Mutating a minibinder against a fungal Cks subunit

A glutamate juts from a loop beside a short sheet, offering a negative charge at the edge of a surface rich in tyrosine and histidine. It belongs to the target, the cyclin-dependent kinases regulatory subunit (Cks) from Ascomycota. The binder is a helical protein of 68 residues. Nothing here is measured in a lab: every structure is predicted, and every effect is judged by computation.

Target: MATTAKNTAALVSSPPSRKNARSVRSLTDAERARLEEFAELIHYSPRYSDDSHEYRHVMLPKQMLKVIPKEYFDGDTGTLKILYEEEWRGLGITQSLGWEHYETHVPEPWILLFRRSK

Starting binder: SEEELKAGYKFVEIALKARVALKPSGDRAKYNALMAELKAHVEKLGLEKLKELFPIYVKYFEKIIRAQ

Predicted complex (target, then binder):
């Protein structure tokens, strides 16, 4: 039956703006080395929570932005994209498992907003 | 200076905690208390010093405070 094909055709015909899941953009060894010199300057907030999640934000030194790959930024807004775990750990952010970068901080692109289910 | 940077970090921390409390799943009374704490912190440190450390964030946050 063509029901599955109809659903697949609709998905295939989705516009480019549908935001297909992007691939992880892995850092090169050179990029990692340049970023690593900022690692001890990264500021980690205490945790805070609501009824369903724990939250934390991480603040990067402003000069670090100059060495972050352009692909990690939204070219239209100039803010960071939502980064995959491999990507933000590659920047030198060290924190336990379960944290996800869940929202861009539009006013200050060097501030990453993390959350974790309770 | 390190003292000024630490004070700026505290400003951002309080502001972001308040932002979480304002979300639909958040606590409005907690938001109001955090906003009062934030205003006291701004008065103590000085808005001009915060603008030096976090110019874009302070500009954005000023709009929120003034909009009430």

That glutamate is the target's E108. Binder helix 1 lies across the target's strand residues Y55, H57, M59 and L113, while helix 3 meets the loop from H105 to E108. Each round mutates the reference, the best design so far, and is compared with it. Mutated positions are always the binder's.

Round 1. L to R at position 16 and V to A at position 20, both in helix 1. L16 rests on the target's H57 and L113, and V20 on its Y48 and Y55. With these mutations, the predicted association with the target deteriorates. The model cannot place the variant reliably. A charge on a largely nonpolar patch and reduced cover for the tyrosines are both plausible causes. The reference stays.

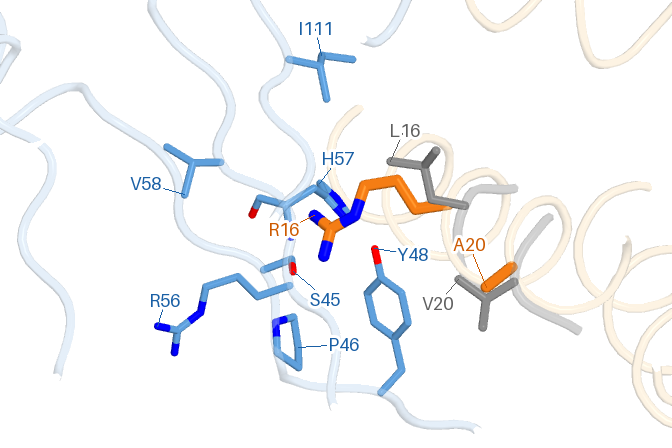
L16R and V20A near target Y48, H57 and I111, with old side chains gray, new ones orange and target residues blue. These views use one predicted model apiece and draw its polar contacts as dashes; the discussion ignores those that don't recur across predictions.

Round 2. K to R at position 23 and P to Q at position 24, near the end of helix 1. K23 only grazes the target's Y102 and E103, and P24 has no lasting contact. Carrying both, the binder forms a predicted interaction stronger than that of the reference. Q24 settles against the target's Y55 and Y102, while R23 finds no partner and binder Y57 leaves target H105. Glutamine's longer reach is the likelier source of the gain, though it is not tested alone. This becomes the reference.

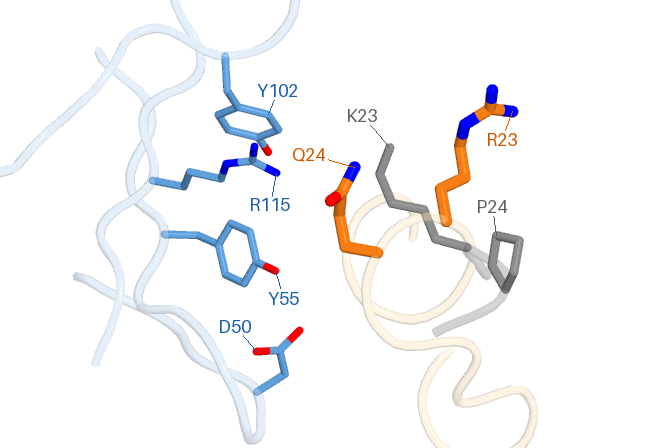
P24Q and K23R with target D50, Y55, Y102 and R115.

Round 3. G to V at position 8, K to R at position 17 and P to K at position 55. In helix 1, G8 is clear of the target and K17 lies on its Y48; P55, in helix 3, brushes its E108. If the binder takes these on, its engagement will likely be severely impaired. No dependable pose emerges. Replacing glycine and proline could disturb how the helices fit together, but contacts cannot confirm this. All are discarded.

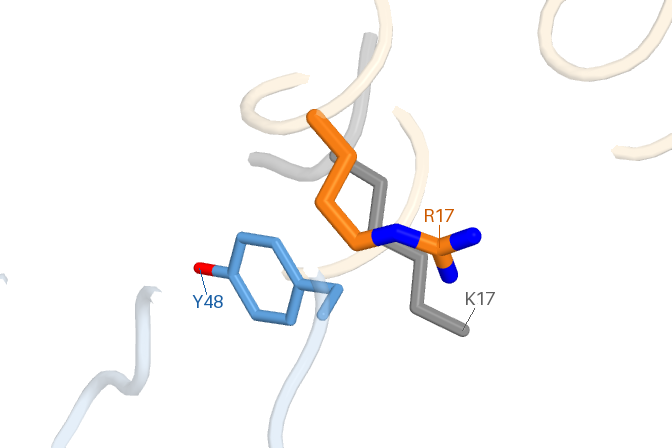
K17R beside target Y48.

Round 4. V to H at position 12, R back to K at position 23 and D to N at position 27. V12, in helix 1, touches the target's M59; R23 and the loop residue D27 hold nothing. The variant is assessed, and the predicted verdict is beneficial. H12 keeps M59, reaches I111 and E108, and hydrogen-bonds to E108. K23 forms a salt bridge with target E103, N27 stays free, and binder F54 leaves M59. Histidine may suit this spot by offering both a flat ring and a hydrogen-bond donor, but the salt bridge could matter as much. All three carry forward.

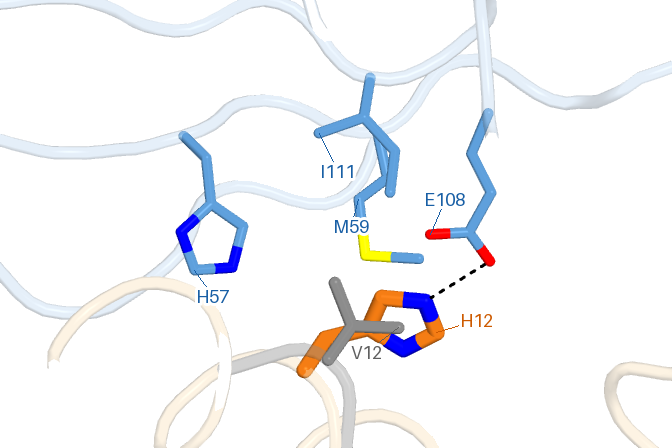
V12H among target H57, M59, E108 and I111.

Round 5. Y to A at position 9, E to D at position 13 and K to S at position 30. In helix 1, Y9 leans on the target's H43 and M59, and E13 on its P46; K30, in helix 2, hydrogen-bonds to the backbone of its S49. Modelled binding under these mutations is greatly impaired. A9 retains only H43, D13 hydrogen-bonds to H43 and H57, and S30 loses its hold. Binder Q24 also gives up a hydrogen bond it has in the reference, to target R115. The new bonds apparently cannot make up for the lost reach. The reference stands.

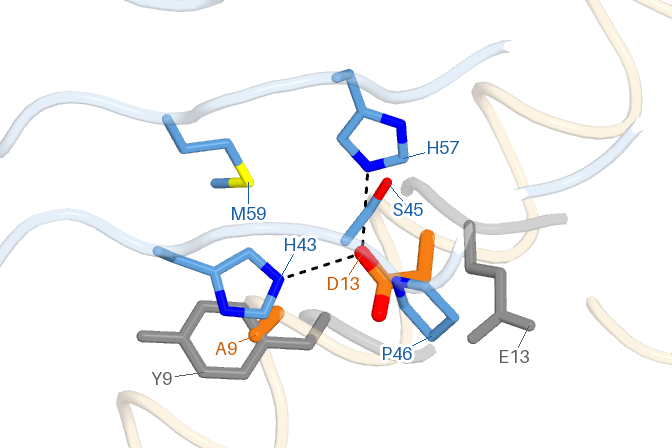
E13D and Y9A with target H43, P46, H57 and M59.

Round 6. R to L at position 19 in helix 1 and I to T at position 56 in helix 3. R19 forms a salt bridge with the target's E103, and I56 skims its P107 and W110. With this pair, the computed association seems to deteriorate. L19 merely brushes H105, and T56 brushes P107. Leucine cannot pair with a carboxylate, so the missing salt bridge is the likelier cause. Neither is kept.

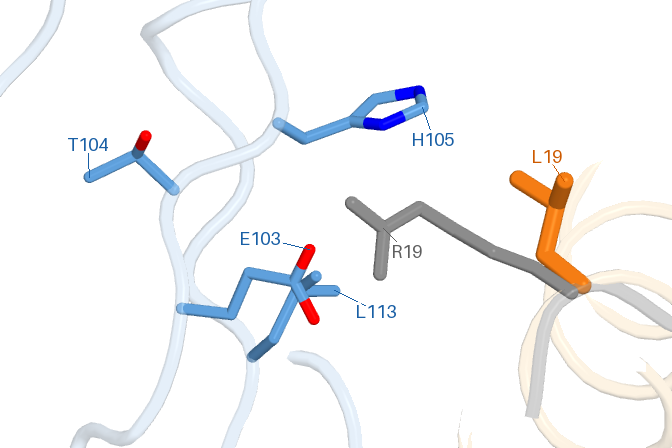
R19L near target E103, H105 and L113.

Round 7. A to E at position 36 in helix 2 and K to E at position 63 in helix 3. Neither old residue has a steady target contact. Carrying the glutamates, the binder is predicted to interact more strongly than the reference does. Both remain off the interface, yet binder Y57 gains a hydrogen bond to target E108. The effect is presumably indirect, and the contacts do not show how it arises. This is the new reference.

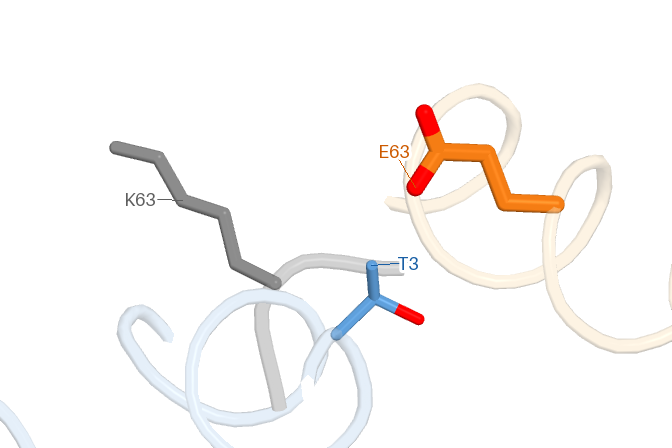
K63E with target T3.

Round 8. E to N at position 13 and Y to F at position 57. E13 sits on the target's P46, and Y57, in helix 3, lies against and hydrogen-bonds to its E108. If the binder takes these on, its engagement will likely be much weakened. N13 turns to target H57 and hydrogen-bonds there, while F57 hardly reaches E108. The links from binder Q24 to R115 and from binder I56 to P107 disappear. The missing hydroxyl may matter, as may shortening position 13, which also accompanies a loss in round 5. Both are dropped.

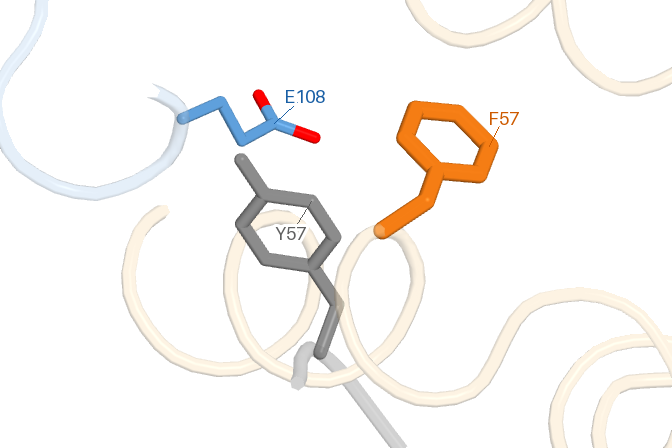
Y57F beside target E108.

Round 9. H to R at position 12 and Q back to P at position 24. H12 contacts the target's M59, I111 and E108. Q24 rests on its Y55 and Y102 and by now hydrogen-bonds to E103 and R115. The predicted verdict on this variant is strongly detrimental. Its placement is uncertain. Proline cannot supply glutamine's hydrogen bonds, but the starting binder docks with P24, so the arginine may share the blame. The reference is unchanged.

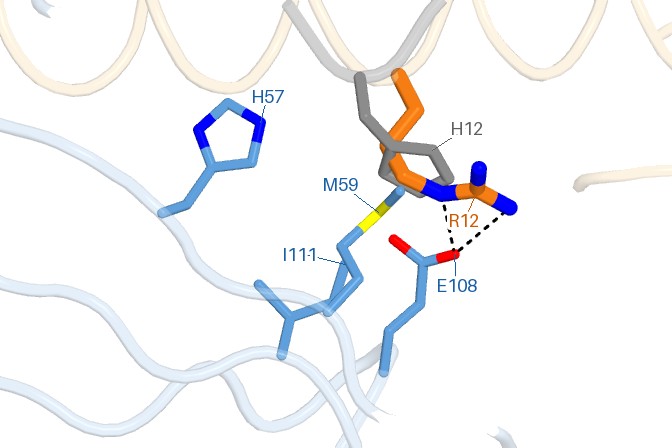
H12R with target H57, M59, E108 and I111.

Round 10. H to R at position 12, R to H at position 19 and Y to D at position 60. H12 bonds to the target's E108 and R19 pairs with its E103; Y60, in helix 3, has no steady contact here. Predicted binding under this set is sharply impaired. R12 keeps histidine's neighbors and forms a salt bridge with E108, H19 makes only a hydrogen bond to E103, and D60 touches nothing. Binder K23 loses its salt bridge to E103, and binder I56 leaves P107. Weaker charge pairing at E103 would fit round 6 as well. None carries forward.

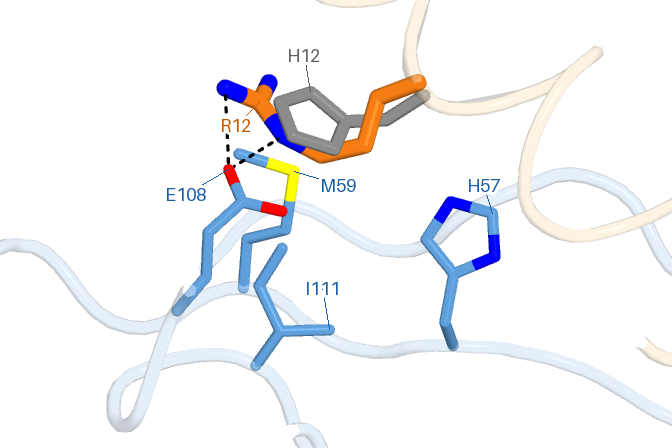
H12R amid target H57, M59, E108 and I111.

Round 11. L to F at position 16 and S to T at position 25. L16 lies on the target's H57, H105 and L113, and S25, at the tip of helix 1, hydrogen-bonds to its D50. With these mutations, the modelled association deteriorates badly. F16 adds Y48 and I111, but the binder shifts, T25 scarcely meets D50, and binder Q24 lets go of Y102, E103 and R115. The larger ring may pry the helix out of register, or threonine's methyl may crowd the tip. The reference stays.

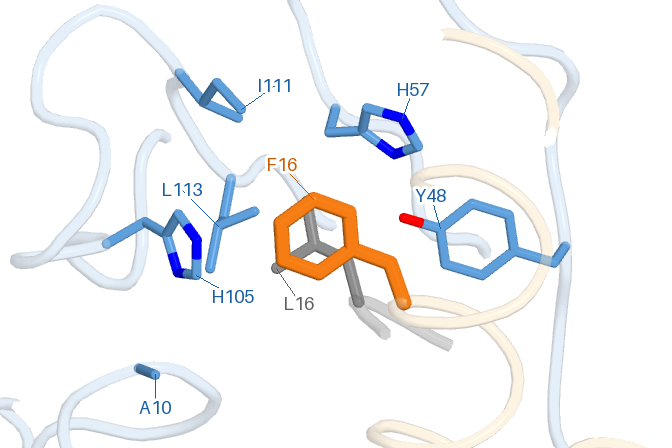
L16F among target Y48, H57, H105, I111 and L113.

Round 12. Y to K at position 9 and Q to L at position 24. Y9 touches the target's H43, and Q24 spans its Y55, Y102, E103 and R115. Carrying these, the binder forms a far weaker predicted interaction than the reference. The model settles on no clear arrangement. Leucine, like proline, lacks an amide for the polar partners, and lysine offers H43 no ring; either could contribute. Both are set aside.

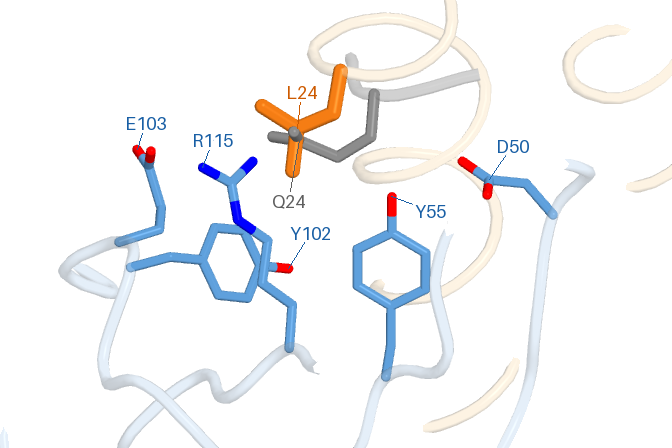
Q24L with target Y55, Y102, E103 and R115.

Round 13. Y to L at position 31 in helix 2 and I to Y at position 56. Y31 makes no lasting target contact, and I56 rests on the target's P107. If the binder adopts both, its engagement will likely suffer heavily. No trustworthy pose results. Tyrosine may be too bulky beside P107, or the binder's own fold may need a ring at position 31. The reference holds.

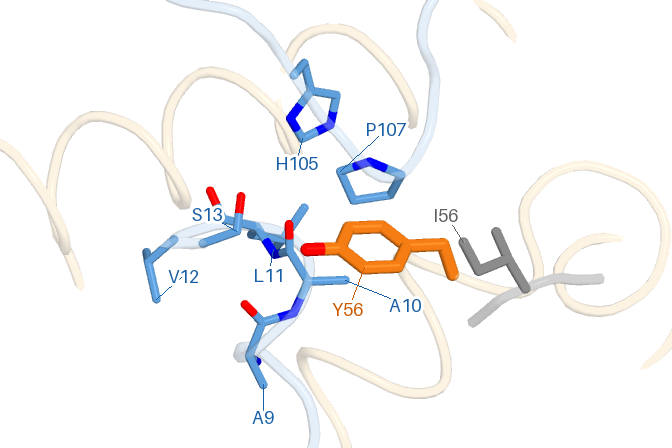
I56Y near target H105 and P107.

Round 14. Y to F at position 31 and V to K at position 58 in helix 3. Neither old residue engages the target steadily. The predicted verdict on this variant is strongly beneficial. The new residues also stay off the interface. Binder Y57 gains the target's H105 and P107, while binder L16 leaves H105, I56 leaves P107, and S25 keeps only its hydrogen bond to D50. Helix 3 may be seated differently, though the contacts do not account for so large a gain. This becomes the reference.

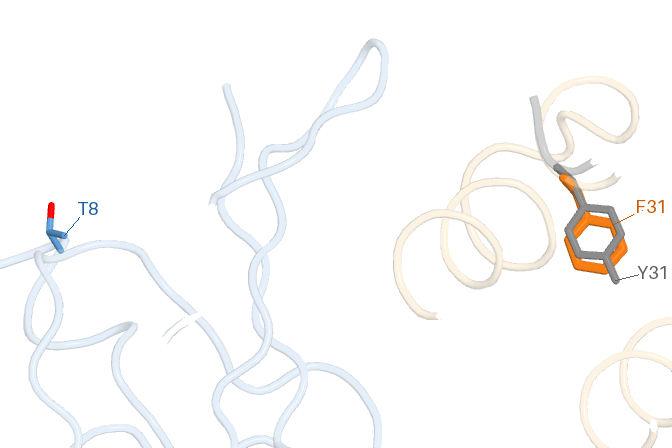
Y31F with target T8.

Round 15. Y to N at position 9, H to Y at position 12 and S to H at position 25. Y9 meets the target's H43, H12 its M59, I111 and E108, and S25 its D50. Computed binding under these mutations is greatly impaired. Y12 preserves histidine's contacts and adds H57, but N9 and H25 only graze their partners, and binder V20 leaves Y48. Loosening at both ends of helix 1 may outweigh anything Y12 offers. None is kept.

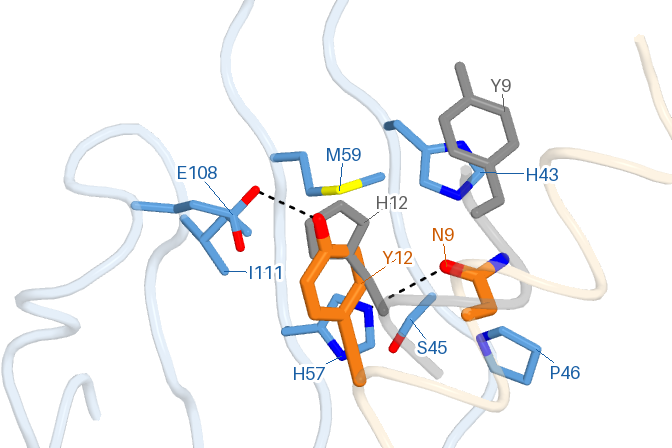
H12Y and Y9N with target H43, H57, M59, E108 and I111.

Round 16. L to A at position 16 and Y to F at position 57. L16 covers the target's H57 and L113. Y57 lies along its H105, P107 and E108, hydrogen-bonding to H105 and E108. With this pair, the predicted association deteriorates steeply. A16 touches only Y48, and F57 keeps the packing without the hydrogen bonds, although binder R19 gains one to Y102. Alanine probably leaves a gap, and the missing hydroxyl echoes round 8. Both are discarded.

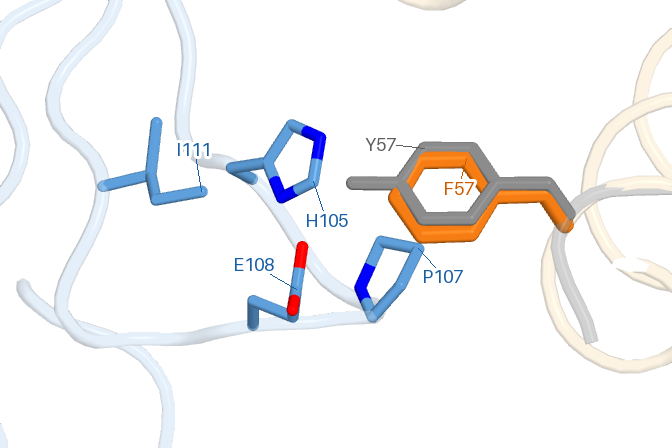
Y57F against target H105, P107 and E108.

The best design overall comes from round 14. It carries H12, Q24, N27, F31, E36, K58 and E63, docks confidently in the model, and is predicted to bind far better than the start.

Final binder: SEEELKAGYKFHEIALKARVALKQSGNRAKFNALMEELKAHVEKLGLEKLKELFPIYKKYFEEIIRAQ

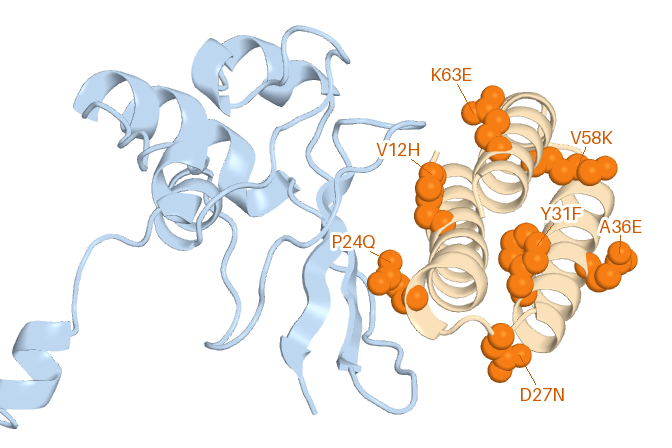
The final complex, with the target pale blue, the binder pale orange and side chains that differ from the start as orange spheres.

The predictions favor a first helix with a nonpolar middle and polar anchors on either side, although every mutation is tested in company, so each preference is an inference. In the middle, a medium-sized L16 covers the target's H57 and L113, while V20 and K17 meet its Y48. At one end, H12 fits between target M59, I111 and E108, supported by Y9 on H43 and a full-length E13 on P46. At the other, positive R19 and K23 pair with target E103, the amide of Q24 bonds to E103 and R115, and a small S25 bonds to D50. On helix 3, position 57 favors tyrosine, with its ring on the target's H105 to E108 loop and its hydroxyl free to bond.

The predictions argue against a charged, bulky or tiny residue at position 16, shorter side chains at 9 and 13, larger ones at 12 and 25, and loss of the charge at 19, the amide at 24 or the hydroxyl at 57. Extra contacts at one position often come with losses elsewhere, and positions off the interface, such as 31 and 58, can change the predicted outcome greatly.